The target was 50S ribosomal protein L29 from Fusobacterium.

Target sequence: MTKLESTKKAICGQLGIKNREMVEEKLNSLAIDMLKRKNFLKKMNMTGKKNIEELSEKYTEITGRIIQKIKEINGIL

Starting nanobody, numbered sequentially along the chain: QLQLVESGGGLVQAGGSMRLSCAASRNISGFLVGWHRQAPGKQRELVAKIVDGTTNYADSVKGRFTISRDNTKNTVYLQMNSLKVEDTAVYYCAALDLAEFKRYWGQGTQVTVSS

The predicted pose of the binder on its target:
Amino acid sequence: MTKLESTKKAICGQLGIKNREMVEEKLNSLAIDMLKRKNFLKKMNMTGKKNIEELSEKYTEITGRIIQKIKEINGIL
Amino acid sequence: QLQLVESGGGLVQAGGSMRLSCAASRNISGFLVGWHRQAPGKQRELVAKIVDGTTNYADSVKGRFTISRDNTKNTVYLQMNSLKVEDTAVYYCAALDLAEFKRYWGQGTQVTVSS
């Protein structure tokens, strides 16, 4: 199972998604953002003082997108 | 972290009404909040959820149950009307932190509907 597929499966479990086909494209998009955010967090933990503010801003931006996509999926269900 | 405490459960006759409350230990205004229930021998099921004023209900409770929240009190409510014996279950409050994608559960409160 790919990282993307396992992430989508976890999202379905947490959100109680029964009919995955109705939201598959939005689920893909959400899962991709969650993986991107995970990578930013990893980079922030490995990076010294340089670039930390830029990475932190990107982390915040992705978090906002994630929250919005969760709400969009919830509104369809 | 986050603690959720349910209250308001008990014994009620069929056709009656009951209001459950869920008090959160801190601000949950941005959380997706809901009620689940588990009847004896059955799997836990979603009953109602709310986020940003958008509500969703299980088909079995539509028109009878209403979820609401008071963000100034960090409290979520479930108003249950026209109760049926099949509504008998332990009811759990749940909150999903959308930013961290982490779910929290309460201890549950028993609702028993007698005929």
């Amino acid at each position: 199972m790919t990282k993307l597929e396992s992430t989508k499966k976890a999202i379905c479990g947490q959100l109680g998604i029964k009919n995955r086909e109705m939201v598959e494209e939005k689920l893909n998009s959400l899962a991709i953002d969650m993986l991107k955010r995970k990578n930013f967090l990893k980079k922030m933990n490995m990076t010294g003082k340089k670039n930390i503010e830029e990475l932190s801003e990107k982390y915040t931006e992705i978090t906002g997108r994630i929250i919005q996509k969760i709400k969009e999926i919830n509104g369809i269900l | 972290q986050l603690q959720l405490v349910e209250s308001g459960g008990g014994l009620v006759q069929a056709g009656g009404s009951m209001r459950l409350s869920c008090a959160a230990s801190r601000n949950i205004s941005g959380f997706l909040v809901g009620w689940h229930r588990q009847a004896p021998g059955k799997q836990r099921e979603l009953v109602a959820k709310i986020v940003d004023g958008t509500t969703n209900y299980a088909d079995s409770v539509k028109g009878r149950f209403t979820i609401s929240r008071d963000n100034t009190k960090n409290t979520v409510y479930l108003q249950m009307n026209s109760l049926k014996v099949e509504d008998t279950a332990v009811y759990y409050c749940a909150a999903l932190d959308l930013a961290e994608f982490k779910r929290y559960w309460g201890q549950g409160t028993q609702v028993t509907v007698s005929s």

All structures and binding effects described here came from computational prediction rather than measurement.

## Candidate 1: Arg103Tyr

The swap Arg103Tyr, in the nanobody's CDR3, ranked worse than the starting design. Arginine had rested against target Gln14 and hydrogen-bonded to its side chain and backbone. With tyrosine, the complex could not be modelled reliably, perhaps because a rigid ring could not reproduce those bonds. The starting design remained the parent.

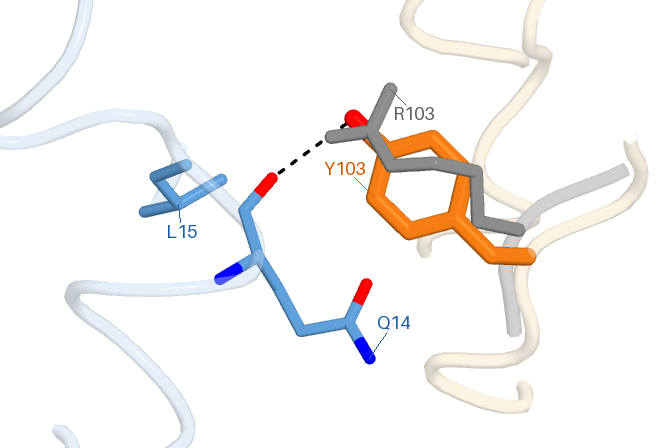
Arg103Tyr near target Gln14 and Leu15, with the old side chain in gray, the new one in orange and target residues in blue. These views use one predicted model apiece and draw its polar contacts as dashes; a bond that most other predictions lack is treated as absent in the text.

## Candidate 2: Val51Leu

Val51Leu, in CDR2, was predicted to strengthen binding. Valine had only grazed target Asn74, whereas leucine settled against both Lys71 and Asn74 on a target helix. Its extra carbon probably gave it the reach to fill a gap there. This candidate became the parent.

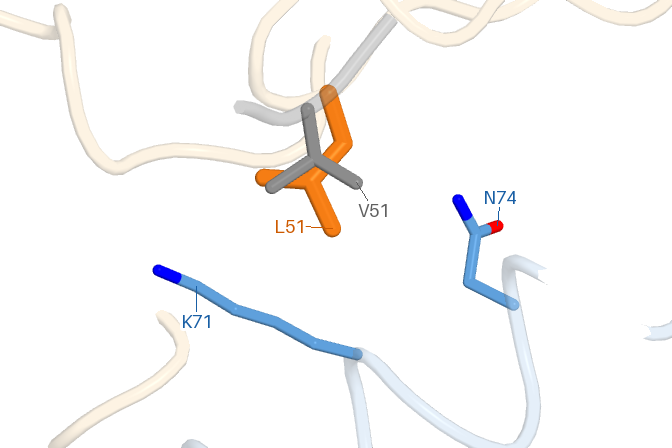
Val51Leu beside target Lys71 and Asn74.

## Candidate 3: Leu98Gln, Ala99Tyr and Arg103Leu

Together, the CDR3 swaps Leu98Gln, Ala99Tyr and Arg103Leu ranked far worse than the parent and were dropped. Binder Leu98 had lain against target Ile67, Ile70 and Lys71, while the binder's Ala99 backbone and Arg103 had hydrogen-bonded to target Arg37 and Gln14, respectively. No dependable binding arrangement emerged, and the loss could not be assigned to any one swap.

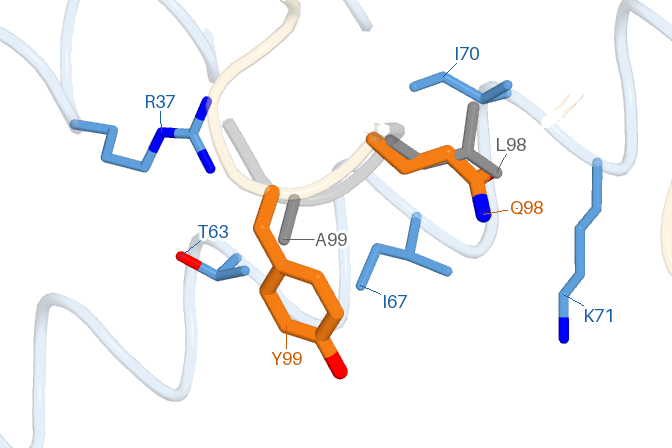
Leu98Gln and Ala99Tyr with target Arg37, Thr63, Ile67, Ile70 and Lys71.

## Candidate 4: Leu96Ser

In CDR3, Leu96Ser was expected to hurt binding. Leucine had only skimmed target Gln14 and Leu15. Serine contacted and hydrogen-bonded to that glutamine, and binder Leu32 gained contact with target Leu15. However, binder Leu98 lost its contacts with target Ile67 and Lys71, and binder Arg103 lost a hydrogen bond to target Gln14. Those losses apparently outweighed the local gain, and the parent was kept.

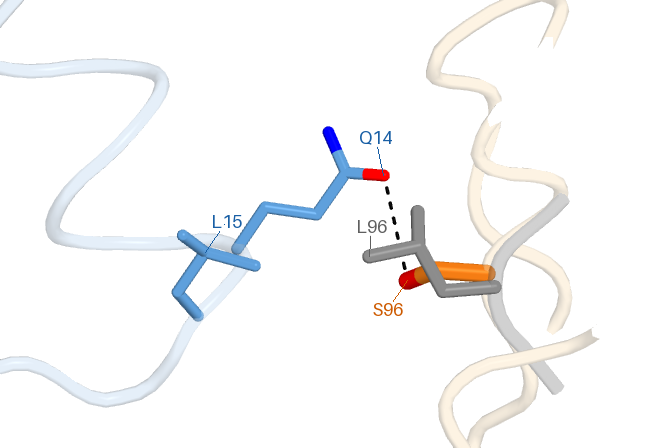
Leu96Ser next to target Gln14 and Leu15.

## Candidate 5: Leu32Arg, Phe101Leu and Arg103Thr

Combining Leu32Arg in CDR1 with Phe101Leu and Arg103Thr in CDR3 gave a candidate that ranked better. Binder Leu32 had scarcely reached target Leu15 and Asn74. Arginine, long and rich in hydrogen-bond donors, lay against that leucine and bonded to its backbone and to the asparagine. Binder Leu101 kept phenylalanine's contacts with target Ile11, Gln14 and Met34, trading Ile70 for Leu15. Binder Thr103 hydrogen-bonded to target Gln14 through its own backbone and side chain.

Elsewhere, binder Ala99 gained contact with target Ile67, while binder Lys49 and Asn56 lost hydrogen bonds to the backbones of target Leu15 and Leu77, respectively. The swaps' contributions could not be separated here, and all three passed into the new parent.

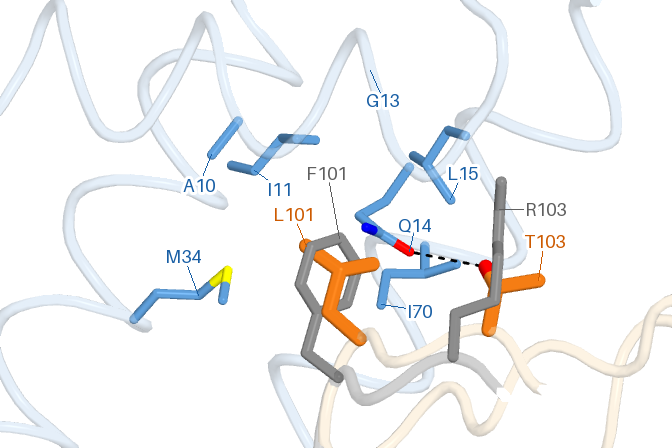
Phe101Leu and Arg103Thr among target residues including Ile11, Gln14, Leu15, Met34 and Ile70.

## Candidate 6: Ala99Leu

The CDR3 swap Ala99Leu was predicted to weaken binding greatly. Leucine preserved alanine's backbone hydrogen bond to target Arg37 and its contact with target Ile67, and also reached target Thr63. These contacts did not explain the decline. Alanine stayed in the parent.

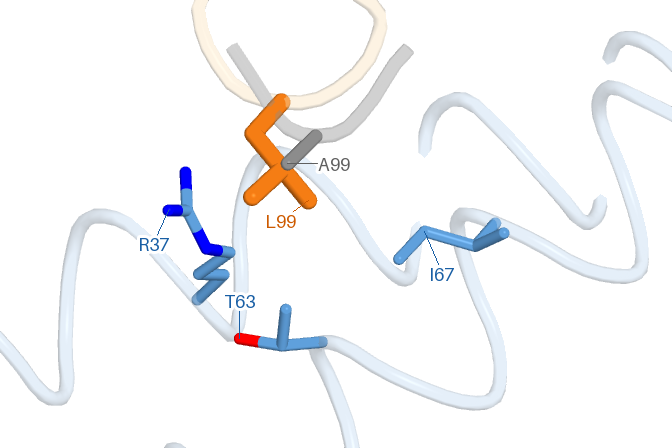
Ala99Leu with target Arg37, Thr63 and Ile67.

## Candidate 7: Leu98Gln

Tried alone, Leu98Gln in CDR3 ranked far worse and was discarded. Leucine had nestled against target Ile67, Ile70 and Lys71, but the glutamine variant could not be placed on the target with confidence. The isoleucines and the hydrocarbon stem of the lysine offered a greasy surface, where a polar amide would probably have shed water without finding replacement hydrogen bonds.

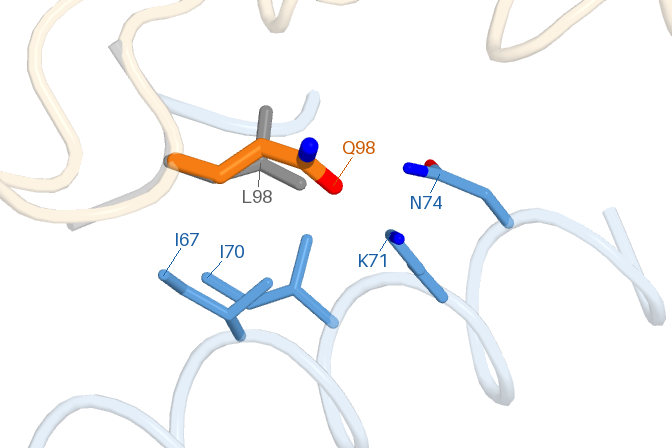
Leu98Gln alongside target Ile67, Ile70, Lys71 and Asn74.

## Candidate 8: Lys49His

Lys49His, in CDR2, was expected to help binding. Lysine had made only glancing contact with target Asn74 and Leu77, and histidine merely brushed the asparagine. Meanwhile, binder Asn56 recovered its hydrogen bond to the backbone of target Leu77. The benefit may therefore have been indirect, with histidine letting the neighbouring part of CDR2 sit more favorably. This candidate became the parent.

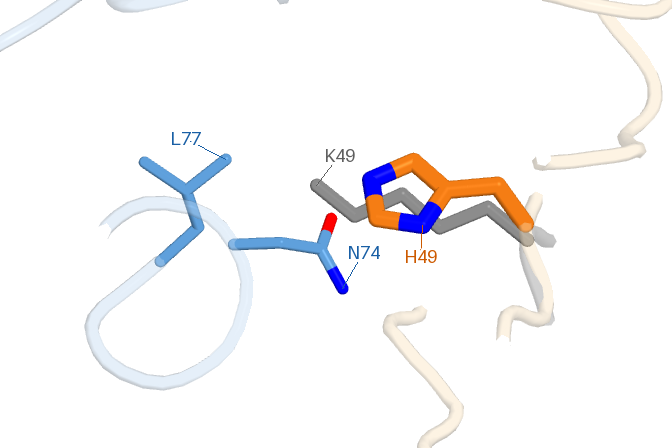
Lys49His near target Asn74 and Leu77.

## Candidate 9: Arg32Met

With Arg32Met in CDR1, binding was predicted to weaken sharply. Arginine had leaned on target Leu15 and hydrogen-bonded to its backbone and to target Asn74. Methionine gave no trustworthy model of the complex. Because it is also long and flexible but lacks side-chain donors, the result suggested that arginine's polar tip mattered in this parent. Arginine was retained.

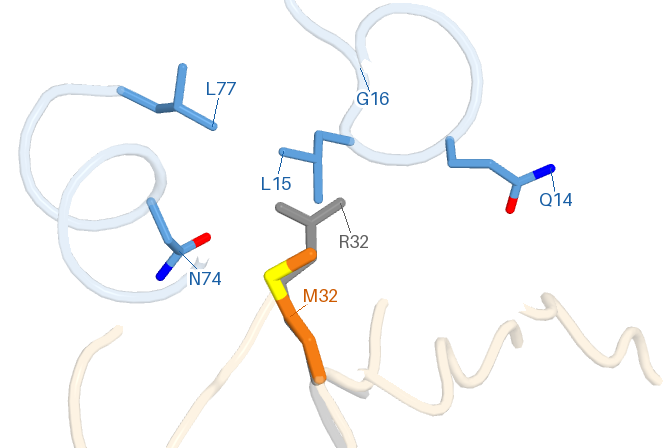
Arg32Met, with the variant overlaid on the parent's pose, near target Gln14, Leu15, Gly16, Asn74 and Leu77.

## Candidate 10: His49Gln, Asn56Trp and Leu98Met

A candidate carrying His49Gln and Asn56Trp in CDR2 and Leu98Met in CDR3 ranked far worse. Neither new CDR2 residue held a consistent contact, so the light touch on target Asn74 and the bond to the target Leu77 backbone disappeared. Binder Met98 still met target Ile67, Ile70 and Lys71. Binder Leu96 gained contact with target Leu15, and binder Thr103 bonded to the target Gln14 backbone. Either the CDR2 losses or a poorer fit of methionine could have been responsible, and none of the swaps was kept.

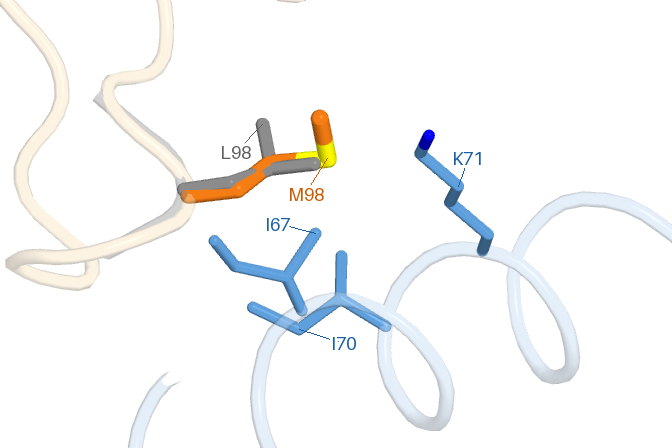
Leu98Met beside target Ile67, Ile70 and Lys71.

## Candidate 11: Arg32Leu, Thr54Ile and Thr103Met

Arg32Leu in CDR1, Thr54Ile in CDR2 and Thr103Met in CDR3 were jointly expected to hurt binding badly. The nanobody adopted a different pose. Its Leu32 touched target Gln14 and Leu15 and made a backbone hydrogen bond to the former, but arginine's bonds were gone. Binder Ile54 met target Lys71, whereas threonine had grazed target Asn74. Binder Met103 lay against target Ala10 and Gln14 without threonine's hydrogen bonds. Trading directional bonds for nonpolar contact may have removed what oriented the binder. The parent stood.

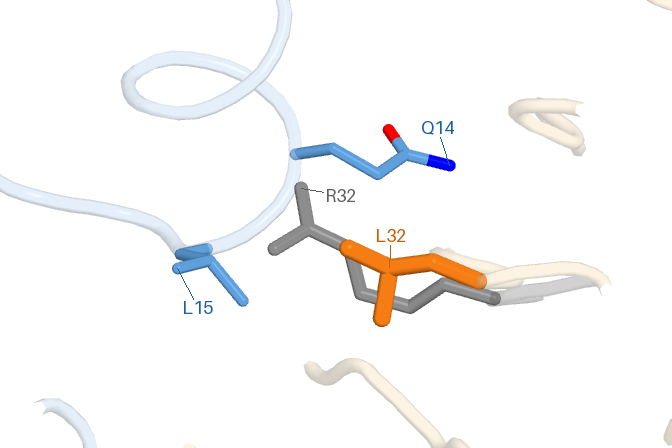
Arg32Leu near target Gln14 and Leu15, with the parent overlaid on the new pose.

## Candidate 12: Leu51Asp

The CDR2 swap Leu51Asp ranked far worse and was set aside. In the parent, leucine rested against target Asn74; with aspartate, no reliable pose was found. Although target Lys71 was nearby, any attraction to it probably failed to repay the cost of partly burying a short, charged side chain.

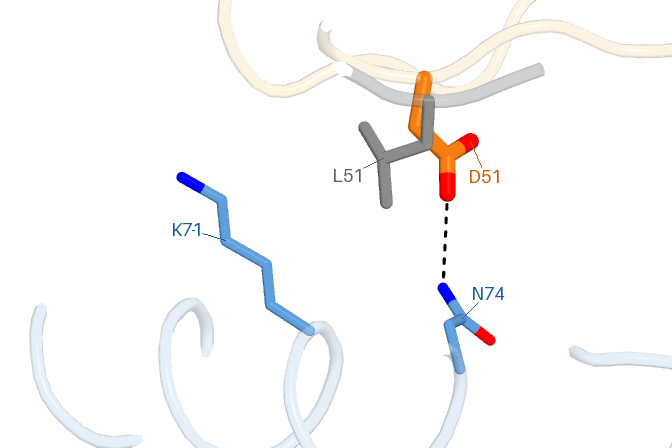
Leu51Asp with target Lys71 and Asn74.

## Candidate 13: Leu98Tyr

Leu98Tyr, in CDR3, was predicted to weaken binding substantially. Tyrosine touched the same target residues as leucine, namely Ile67, Ile70 and Lys71, so the contacts alone gave no explanation. A flat ring with a hydroxyl may have fitted this surface less well than the branched leucine, which was kept.

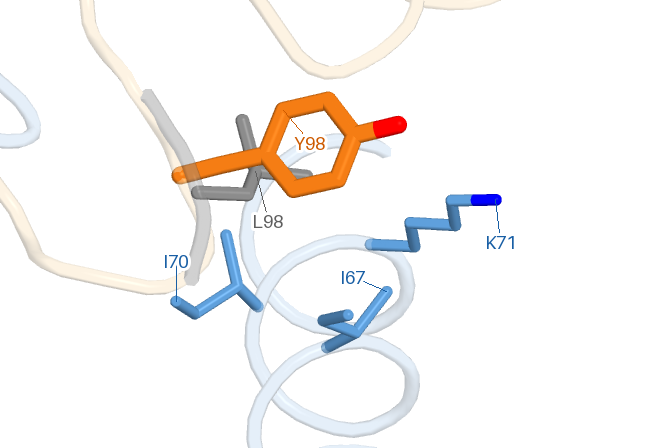
Leu98Tyr next to target Ile67, Ile70 and Lys71.

## Candidate 14: Leu51Glu, Leu101Tyr and Thr103Ser

Leu51Glu in CDR2, made with Leu101Tyr and Thr103Ser in CDR3, ranked far worse. Binder Leu51 had contacted target Asn74, binder Leu101 had sat among target Ile11, Gln14, Leu15 and Met34, and binder Thr103 had bonded to target Gln14. The new model was too uncertain to reveal what replaced these contacts. Added polarity at either leucine position was a plausible cause, though no swap was isolated. The parent was unchanged.

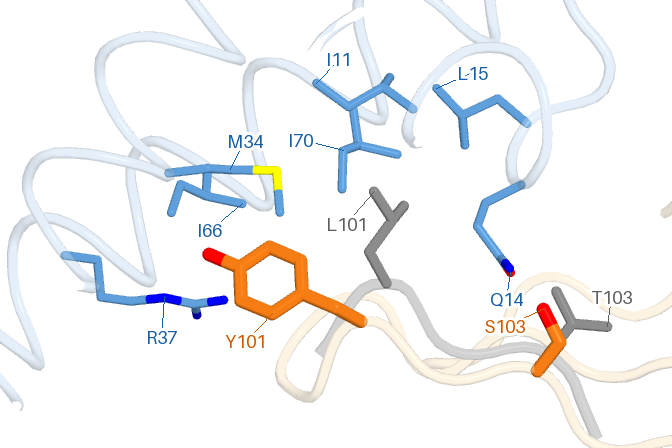
Leu101Tyr and Thr103Ser, with the variant overlaid on the parent's pose, among target residues including Ile11, Gln14, Leu15 and Met34.

## Candidate 15: Arg32Glu

Reversing a CDR1 charge with Arg32Glu was expected to hurt binding severely, and the swap was dropped. No credible bound arrangement emerged. Arginine had hydrogen-bonded to target Asn74 and the target Leu15 backbone, whereas glutamate's carboxylate can only accept such bonds. Together with the methionine result, this pointed to a need for a long hydrogen-bond donor.

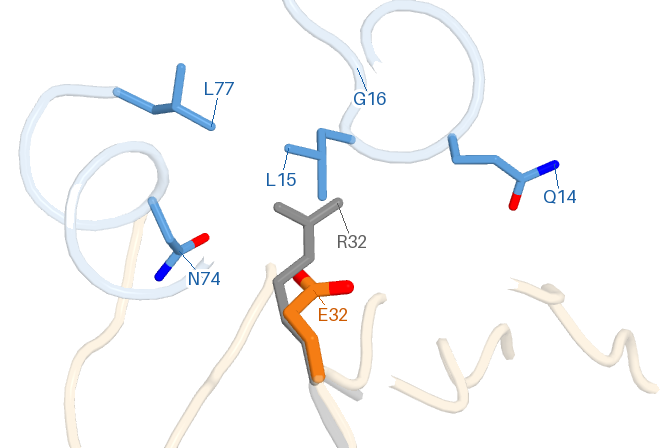
Arg32Glu, with the variant superimposed on the parent's pose, near target Gln14, Leu15, Gly16, Asn74 and Leu77.

## Candidate 16: Ser29Asp, Arg32Met and Leu101Phe

The combination of Ser29Asp and Arg32Met in CDR1 with Leu101Phe in CDR3 ranked far worse and was not adopted. Binder position 29 had no lasting target contact before or after. Binder Met32 still touched target Leu15 but lacked arginine's hydrogen bonds, and binder Phe101 exchanged target Leu15 for Ile70.

Elsewhere, binder His49 bonded to the target Leu15 backbone, binder Asn56 switched its bond from target Leu77 to Asn74, and binder Leu96 met target Gln14. Binder Ala99 lost contact with target Ile67, and the binder Thr103 backbone lost its bond to target Gln14. Arg32Met had ranked far worse alone, so it may have been enough to cause this outcome.

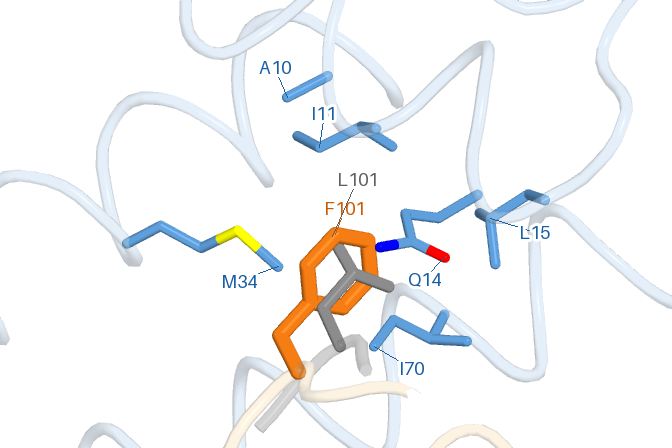
Leu101Phe among target Ala10, Ile11, Gln14, Leu15, Met34 and Ile70.

## Candidate 17: Ala99Glu

Ala99Glu, in CDR3, ranked about level with the parent, which was kept. The backbone hydrogen bond to target Arg37 persisted, while side-chain contact moved from target Ile67 to Thr63. No salt bridge to the arginine appeared. Since glutamate was tolerated where leucine was not, size alone could not account for this position's preferences.

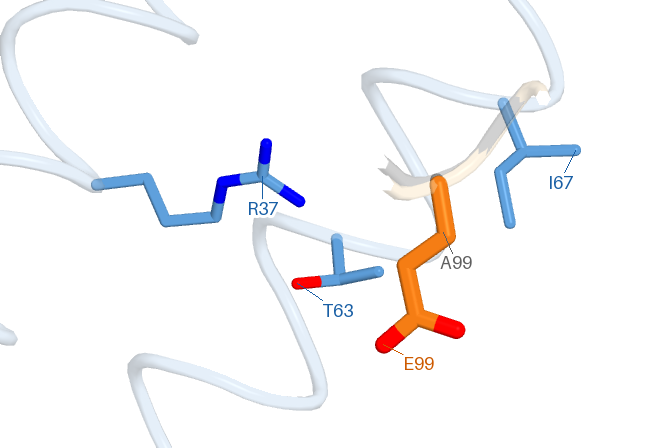
Ala99Glu beside target Arg37, Thr63 and Ile67.

## Candidate 18: Leu51Asn

For Leu51Asn in CDR2, much weaker binding was predicted, and leucine stayed. It had rested against target Asn74, whereas the asparagine variant could not be positioned reliably. Asparagine is close to aspartate in shape but neutral, so their shared outcome suggested that the trouble lay in losing nonpolar bulk and not simply in gaining a charge.

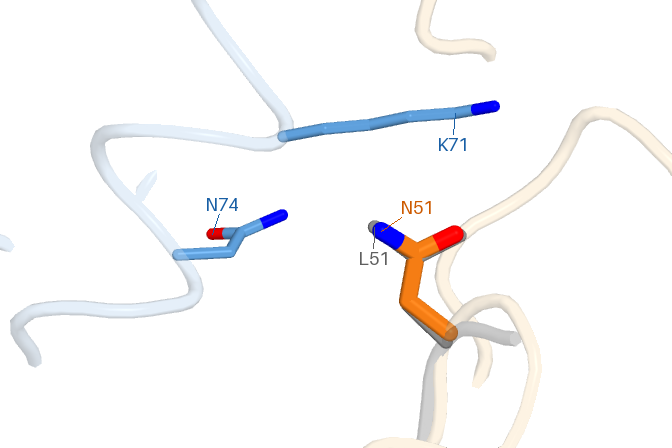
Leu51Asn near target Lys71 and Asn74.

## Candidate 19: His49Lys, Glu100Pro and Leu101Phe

His49Lys in CDR2, with Glu100Pro and Leu101Phe in CDR3, ranked far worse and left the parent in place. Binder His49 and Glu100 had only brushed target Asn74 and Arg37, respectively, while binder Leu101 had contacted target Ile11, Gln14, Leu15 and Met34. The variant yielded no dependable pose. It undid the favorable histidine swap, and proline may have strained CDR3, but the effects could not be disentangled.

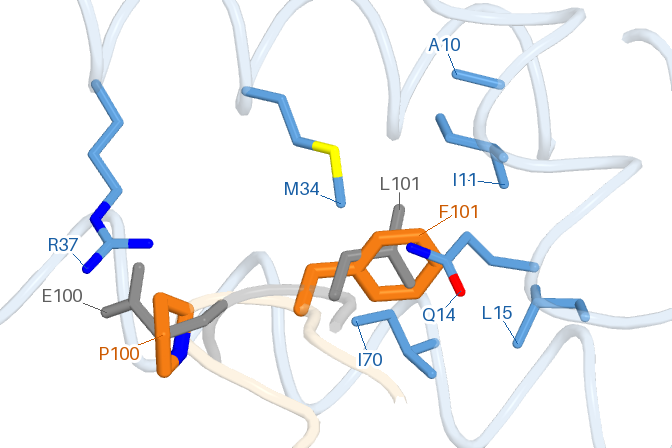
Leu101Phe and Glu100Pro with target residues including Ile11, Gln14, Leu15, Met34, Arg37 and Ile70.

## What the predictions favored

The best design was candidate 8, which carried Leu32Arg, Lys49His, Val51Leu, Phe101Leu and Arg103Thr. It ranked far better than the starting nanobody, and its interface was modelled with confidence.

Final sequence: QLQLVESGGGLVQAGGSMRLSCAASRNISGFRVGWHRQAPGKQRELVAHILDGTTNYADSVKGRFTISRDNTKNTVYLQMNSLKVEDTAVYYCAALDLAELKTYWGQGTQVTVSS

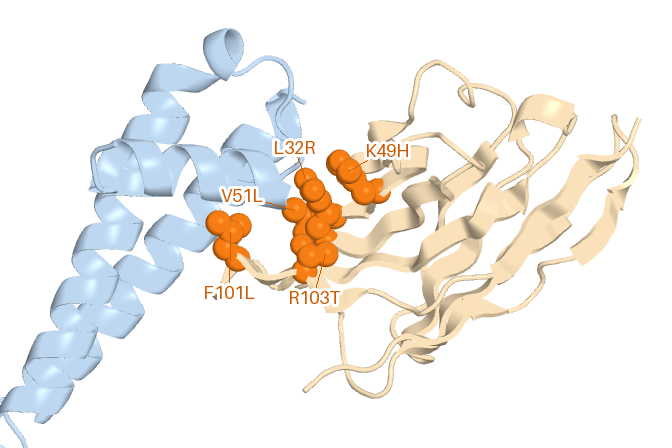
The whole final complex, with the target in pale blue, the binder in pale orange and side chains that differ from the start as orange spheres.

The predictions favored medium-sized nonpolar side chains against the target's helices: binder Leu98 on target Ile67, Ile70 and Lys71, and binder Leu51 on target Asn74. Binder Leu101 covered target Ile11, Gln14, Leu15 and Met34, though it was never swapped alone.

Around these, they favored polar links, most clearly the long donor Arg32 on the binder, bridging the target's Leu15 backbone and Asn74. Binder position 103 appeared to suit a hydrogen-bonding partner for target Gln14, such as threonine. Binder Asp52, never varied, formed a salt bridge with target Lys71. Binder Asn56 bonded to the target Leu77 backbone, and the binder Ala99 backbone to target Arg37. Histidine was preferred to lysine at binder position 49.

The binder changes to avoid, by these predictions, were aspartate or asparagine at 51, glutamine or tyrosine at 98, methionine or glutamate at 32, serine at 96, leucine at 99 and tyrosine at 103. Extra contacts did not reliably improve a candidate; the favored binder kept its leucines against the helices and its hydrogen bonds around them.